Mutating a minibinder against a DUF504 domain protein

The target is a DUF504 domain-containing protein from a Euryarchaeota archaeon: MGEPLFPRDVLNRIKWTSGSSLTRAQVVILHRGAPGDRKKIPGSQIISVGHLFFETTEATIPLHRILEIWYDGKLLFDRGSVRNKESD

The starting design is a 68-residue minibinder: SERLIRLVKEILEAIRRMGGPSGIDPARRAFRWIKREAPGNPELIRYARDVLEDIFEDNPAFLRFLEQ

Every structure and outcome here is a computed prediction, with no experiment to confirm it.

Round 1 takes the starting design as the template, the best design so far, and changes glutamate 57 to aspartate. This loop glutamate forms a salt bridge with the target's Arg32. With aspartate in place, the binder is predicted to track the template closely. The new contacts are too uncertain to describe, but a shorter acid seems acceptable here.

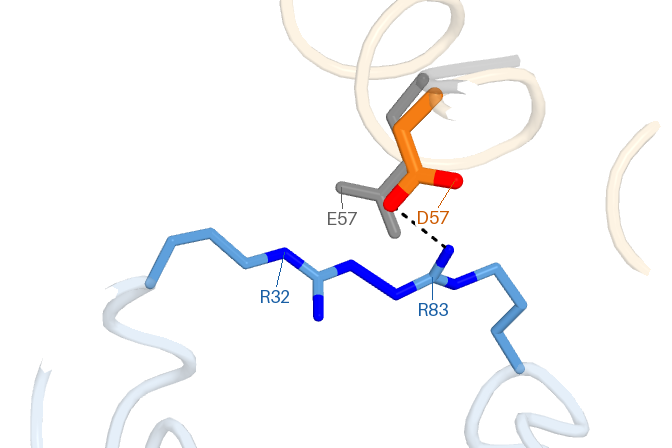
Glutamate 57 to aspartate, with the old side chain gray, the new one orange and the target's Arg32 and Arg83 blue. These views use one predicted model apiece and draw its polar contacts as dashes; the discussion ignores those that don't recur across predictions.

Round 2 changes leucine 44 to methionine in helix 3, where the leucine rests against the target's Leu52. The prediction is affinity-neutral. Methionine only grazes Leu52, while the binder's Lys9 gains contact with that leucine and its Glu2 loses a hydrogen bond to the target's His51. These shifts may offset one another.

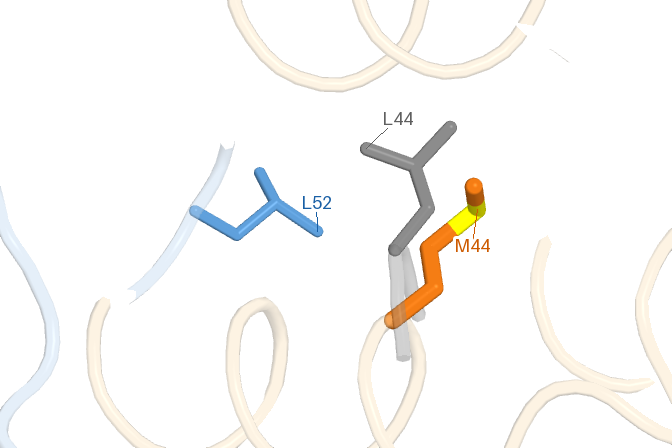
Leucine 44 to methionine, beside the target's Leu52.

Round 3 changes valine 51 to threonine. The valine, also in helix 3, lies against the target's His64. Adding this mutation is expected to make binding weaker. No reliable arrangement emerges, but since the two side chains are similar in size, the likely problem is a hydroxyl in a spot that prefers nonpolar atoms.

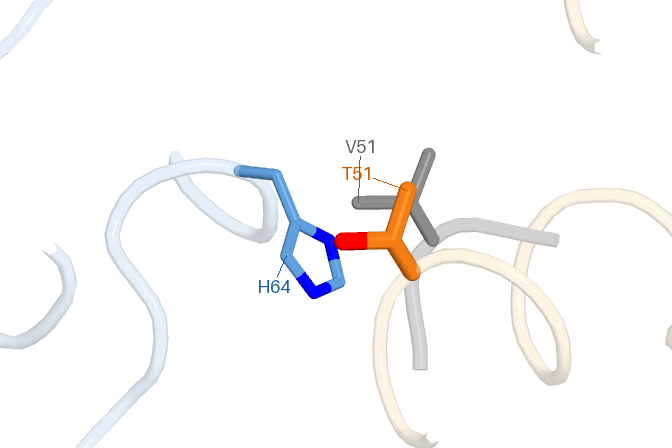
Valine 51 to threonine, beside the target's His64.

Round 4 changes arginine 17 to tryptophan in helix 1, where the arginine has no consistent contact with the target. Carrying the tryptophan, the binder is predicted to match the template. The ring's placement is unclear, and nothing suggests that it finds a useful partner.

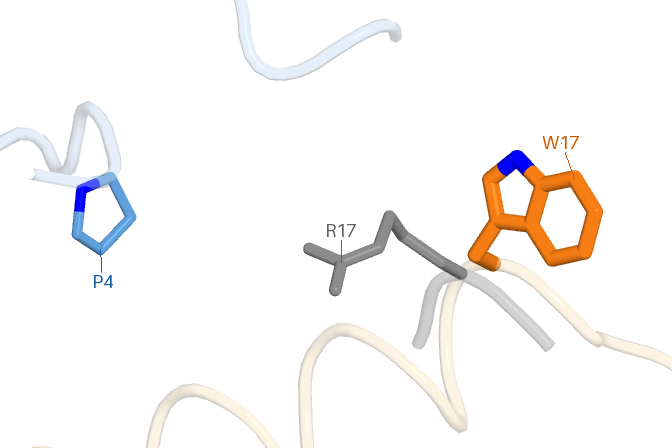
Arginine 17 to tryptophan, shown with the target's Pro4.

Round 5 changes glutamate 57 to methionine, replacing the loop acid that pairs with the target's Arg32. The computed effect on affinity is neutral. Methionine merely brushes Arg32, and the binder's Glu10 no longer sits near the like-charged Glu3 of the target. Either the salt bridge is worth little, or reduced repulsion covers its loss.

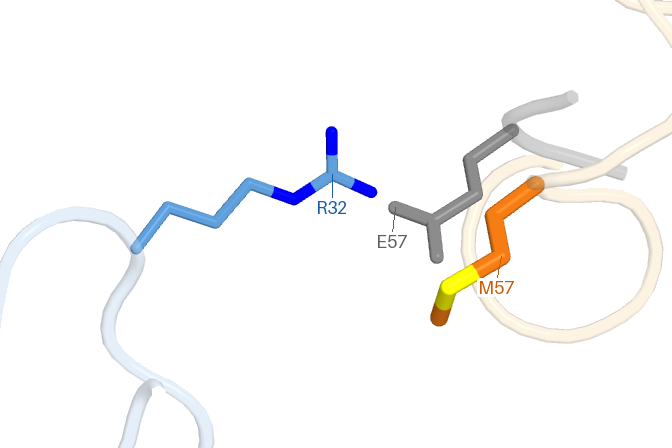
Glutamate 57 to methionine, beside the target's Arg32.

Round 6 changes tyrosine 47 to isoleucine. From helix 3, the tyrosine nestles against the target's Leu52, Phe53 and His64. The swap is predicted to weaken binding. The resulting complex is uncertain, but a short, branched side chain probably cannot cover the surface that a flat aromatic ring does.

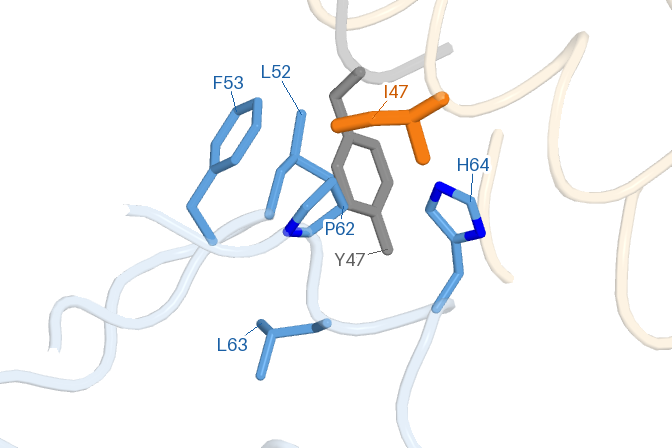
Tyrosine 47 to isoleucine, among the target's Leu52, Phe53, Pro62, Leu63 and His64.

Round 7 changes isoleucine 5 to leucine in helix 1, where the isoleucine leans on the target's Leu52. With leucine included, the binder is expected to underperform the template. There are no dependable contacts to explain why. Because the two residues are isomers, shape may matter here as well as hydrophobicity.

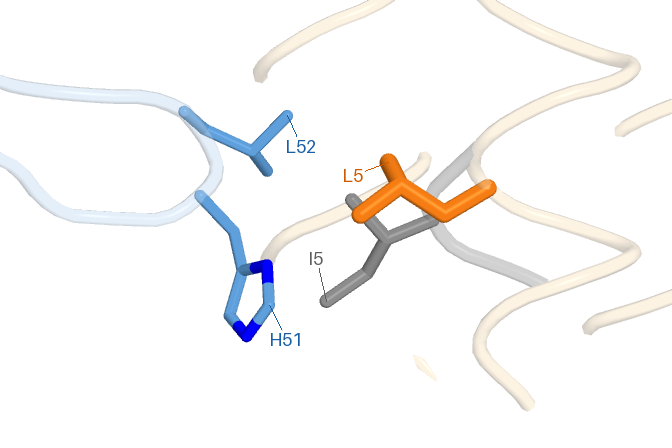
Isoleucine 5 to leucine, beside the target's His51 and Leu52.

Round 8 changes leucine 44 to aspartate, at the helix 3 contact with the target's Leu52. The prediction is affinity-reducing. The binder's placement is unresolved, though pressing a charge against a hydrocarbon side chain is usually costly. That would also explain why nonpolar methionine is tolerated here.

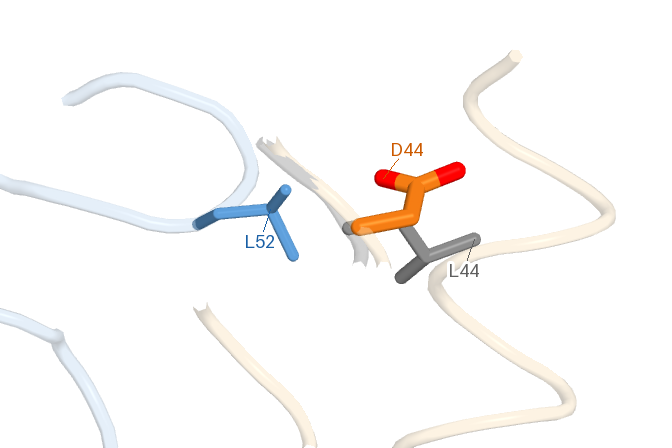
Leucine 44 to aspartate, laid onto the template's pose beside the target's Leu52.

Round 9 changes aspartate 54 to serine. This helix 3 aspartate forms salt bridges with the target's Arg32 and Arg79 and touches its His64. Introducing serine is expected to loosen binding. The new geometry is unreliable, but a small neutral residue is presumably a poor substitute for an acid among arginines.

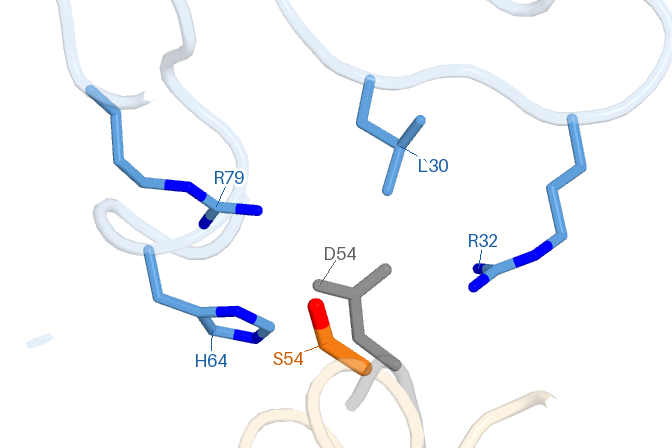
Aspartate 54 to serine, among the target's Leu30, Arg32, His64 and Arg79.

Round 10 changes aspartate 50 to glutamine in helix 3. The aspartate sits against the target's His64, hydrogen bonds to it and forms a salt bridge with the target's Arg65. As long as it carries glutamine, the binder is predicted to trail the template. Without a clear structure, lost charge and added length are both possible causes.

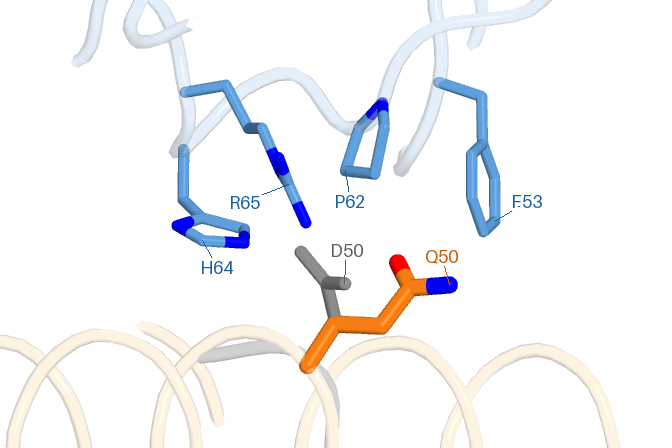
Aspartate 50 to glutamine, laid onto the template's pose with the target's Phe53, Pro62, His64 and Arg65.

Round 11 changes tyrosine 47 to threonine, replacing the ring that meets the target's Leu52, Phe53 and His64. Computed affinity falls. Threonine's contacts cannot be assigned, but like isoleucine it is short and branched, which again points to a need for the ring's reach.

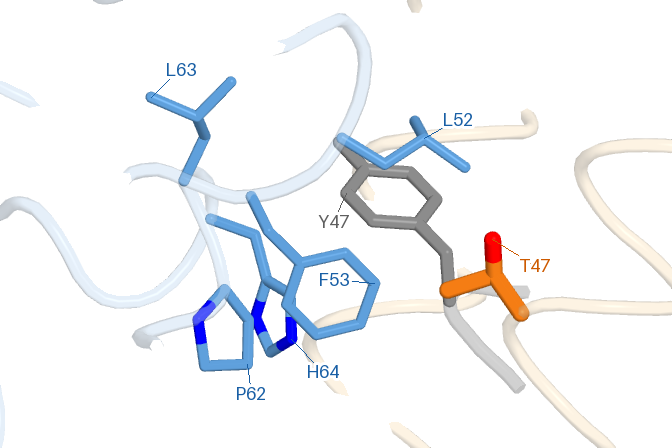
Tyrosine 47 to threonine, among the target's Leu52, Phe53, Pro62, Leu63 and His64.

Round 12 changes arginine 6 to asparagine in helix 1. The arginine lies along the target's Phe6 and forms a salt bridge with its Asp9. This mutation is predicted to make binding weaker. Asparagine may be too short to reach those partners, but the modelled complex is too doubtful to establish a cause.

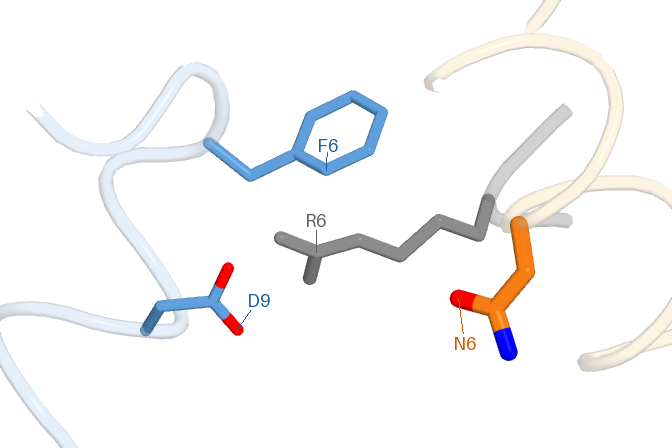
Arginine 6 to asparagine, shown with the target's Phe6 and Asp9.

Round 13 changes aspartate 50 to serine, revisiting the acid that engages the target's His64 and Arg65. With serine included, the binder is predicted to outbind the template, and it becomes the new template. Serine keeps both the contact and the hydrogen bond with His64. The binder's Asp54 takes over the salt bridge to Arg65, letting go of the target's Arg79, and the binder's Arg16 loses its hydrogen bond to His64. Set beside glutamine, this suggests that compactness matters more than charge at position 50.

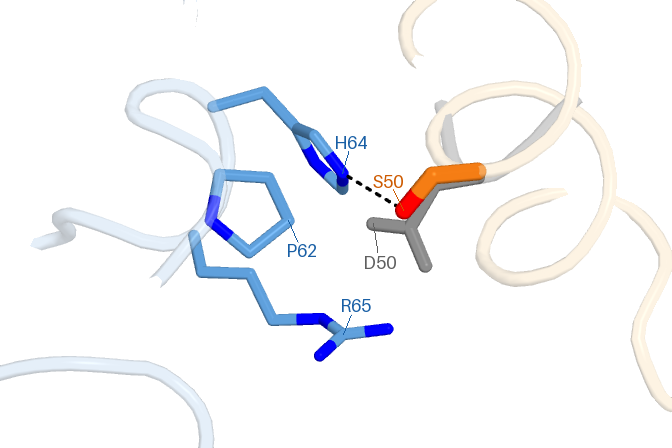
Aspartate 50 to serine, beside the target's Pro62, His64 and Arg65.

Round 14 changes arginine 6 to lysine on the Ser50 template, where the arginine still meets the target's Phe6 and Asp9. The prediction is reduced affinity. Lysine loses both contacts and only skims the target's Glu3, so positive charge alone appears insufficient.

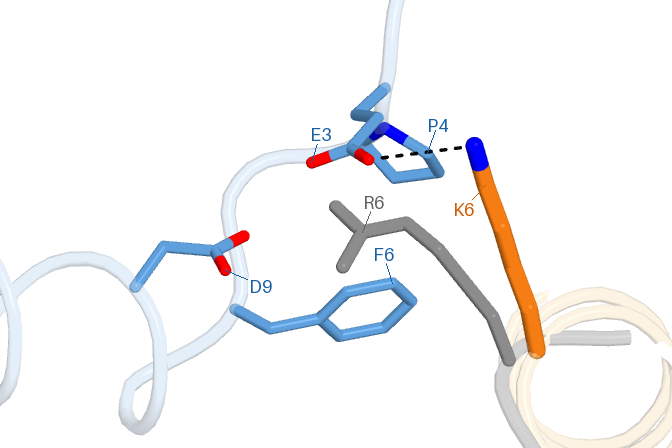
Arginine 6 to lysine, shown with the target's Glu3, Pro4, Phe6 and Asp9.

Round 15 changes arginine 6 to glutamate, reversing the charge that faces the target's Phe6 and Asp9. Binding is expected to be about the same, and the template keeps its arginine. Glutamate makes no lasting contact with the target. Arginine's contacts therefore seem dispensable, and their loss alone does not explain the asparagine and lysine results.

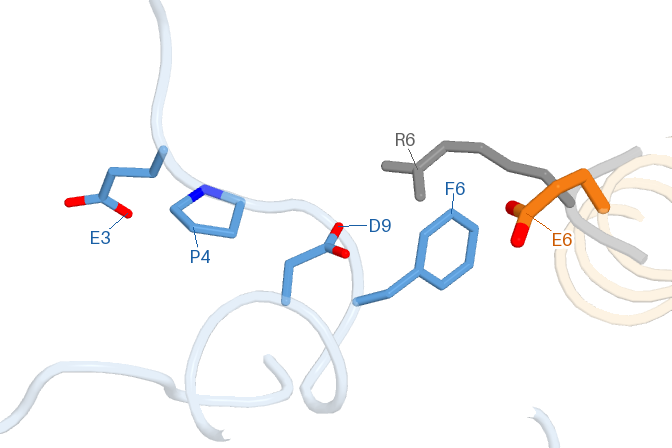
Arginine 6 to glutamate, shown with the target's Glu3, Pro4, Phe6 and Asp9.

Round 16 changes glutamate 10 to tyrosine in helix 1, where the glutamate touches the target's Phe6. With this mutation, the binder is predicted to outbind the template by a wide margin, so Tyr10 is carried forward with Ser50. The tyrosine settles against the target's Pro4 as well as Phe6. Aromatic rings pair well with proline and phenylalanine, and this nonpolar patch probably suits a ring much better than an acid.

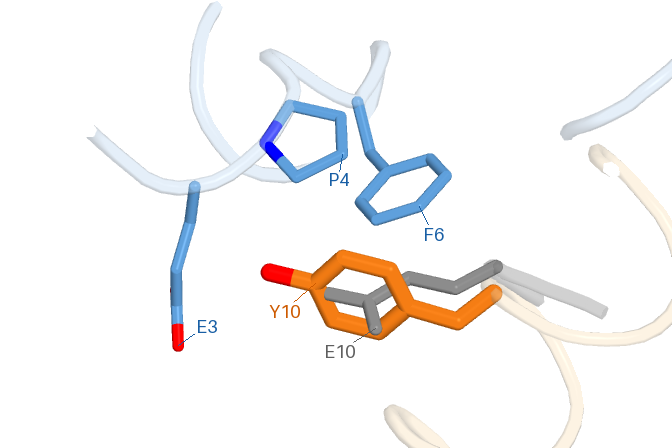
Glutamate 10 to tyrosine, beside the target's Glu3, Pro4 and Phe6.

Round 17 changes valine 51 to alanine. In the current template, the valine touches the target's His64 and hydrogen bonds to it through the backbone. The prediction is affinity-enhancing, and the mutation is kept. Alanine preserves both interactions while other binder residues adjust: Tyr47 reaches the target's Pro62, Asp54 trades contact with His64 for the target's Leu30, and Arg16 hydrogen bonds to the backbone of the target's Arg79. A smaller, helix-friendly side chain may let the surfaces fit more closely without introducing threonine's polarity.

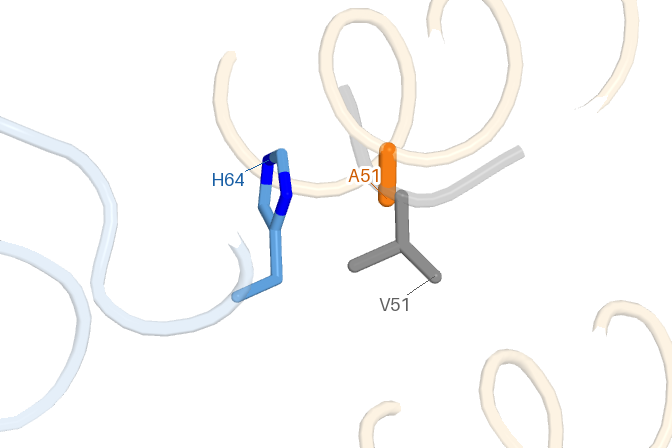
Valine 51 to alanine, beside the target's His64.

The best design combines glutamate 10 to tyrosine, aspartate 50 to serine and valine 51 to alanine. It is predicted to bind far better than the starting design, with a confidently modelled interface.

Its sequence is: SERLIRLVKYILEAIRRMGGPSGIDPARRAFRWIKREAPGNPELIRYARSALEDIFEDNPAFLRFLEQ

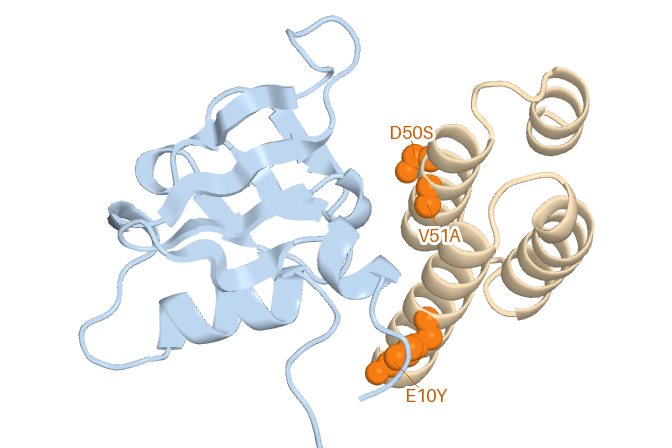
The final complex, with the target pale blue, the binder pale orange and the mutated side chains as orange spheres.

The predictions favor a binder that covers the target's nonpolar patches with well-fitting side chains. The largest gain comes from tyrosine at binder position 10, against the target's Phe6, although its contact with the target's Pro4 does not persist in the final model. Around the target's Leu52 and Phe53, they favor the binder's Tyr47 ring, isoleucine at position 5 and a nonpolar residue such as leucine or methionine at 44. Short, branched residues at 47, leucine at 5 and aspartate at 44 are best avoided.

Near the target's His64, the predictions favor small binder residues: serine at 50 to supply a hydrogen bond and alanine at 51, with glutamine and threonine respectively disfavored. They also favor keeping an acid at 54, which ends up paired with the target's Arg65. Binder positions 17 and 57 tolerate the mutations tried, while at position 6 arginine or glutamate is preferred to lysine or asparagine, for reasons the contacts leave open.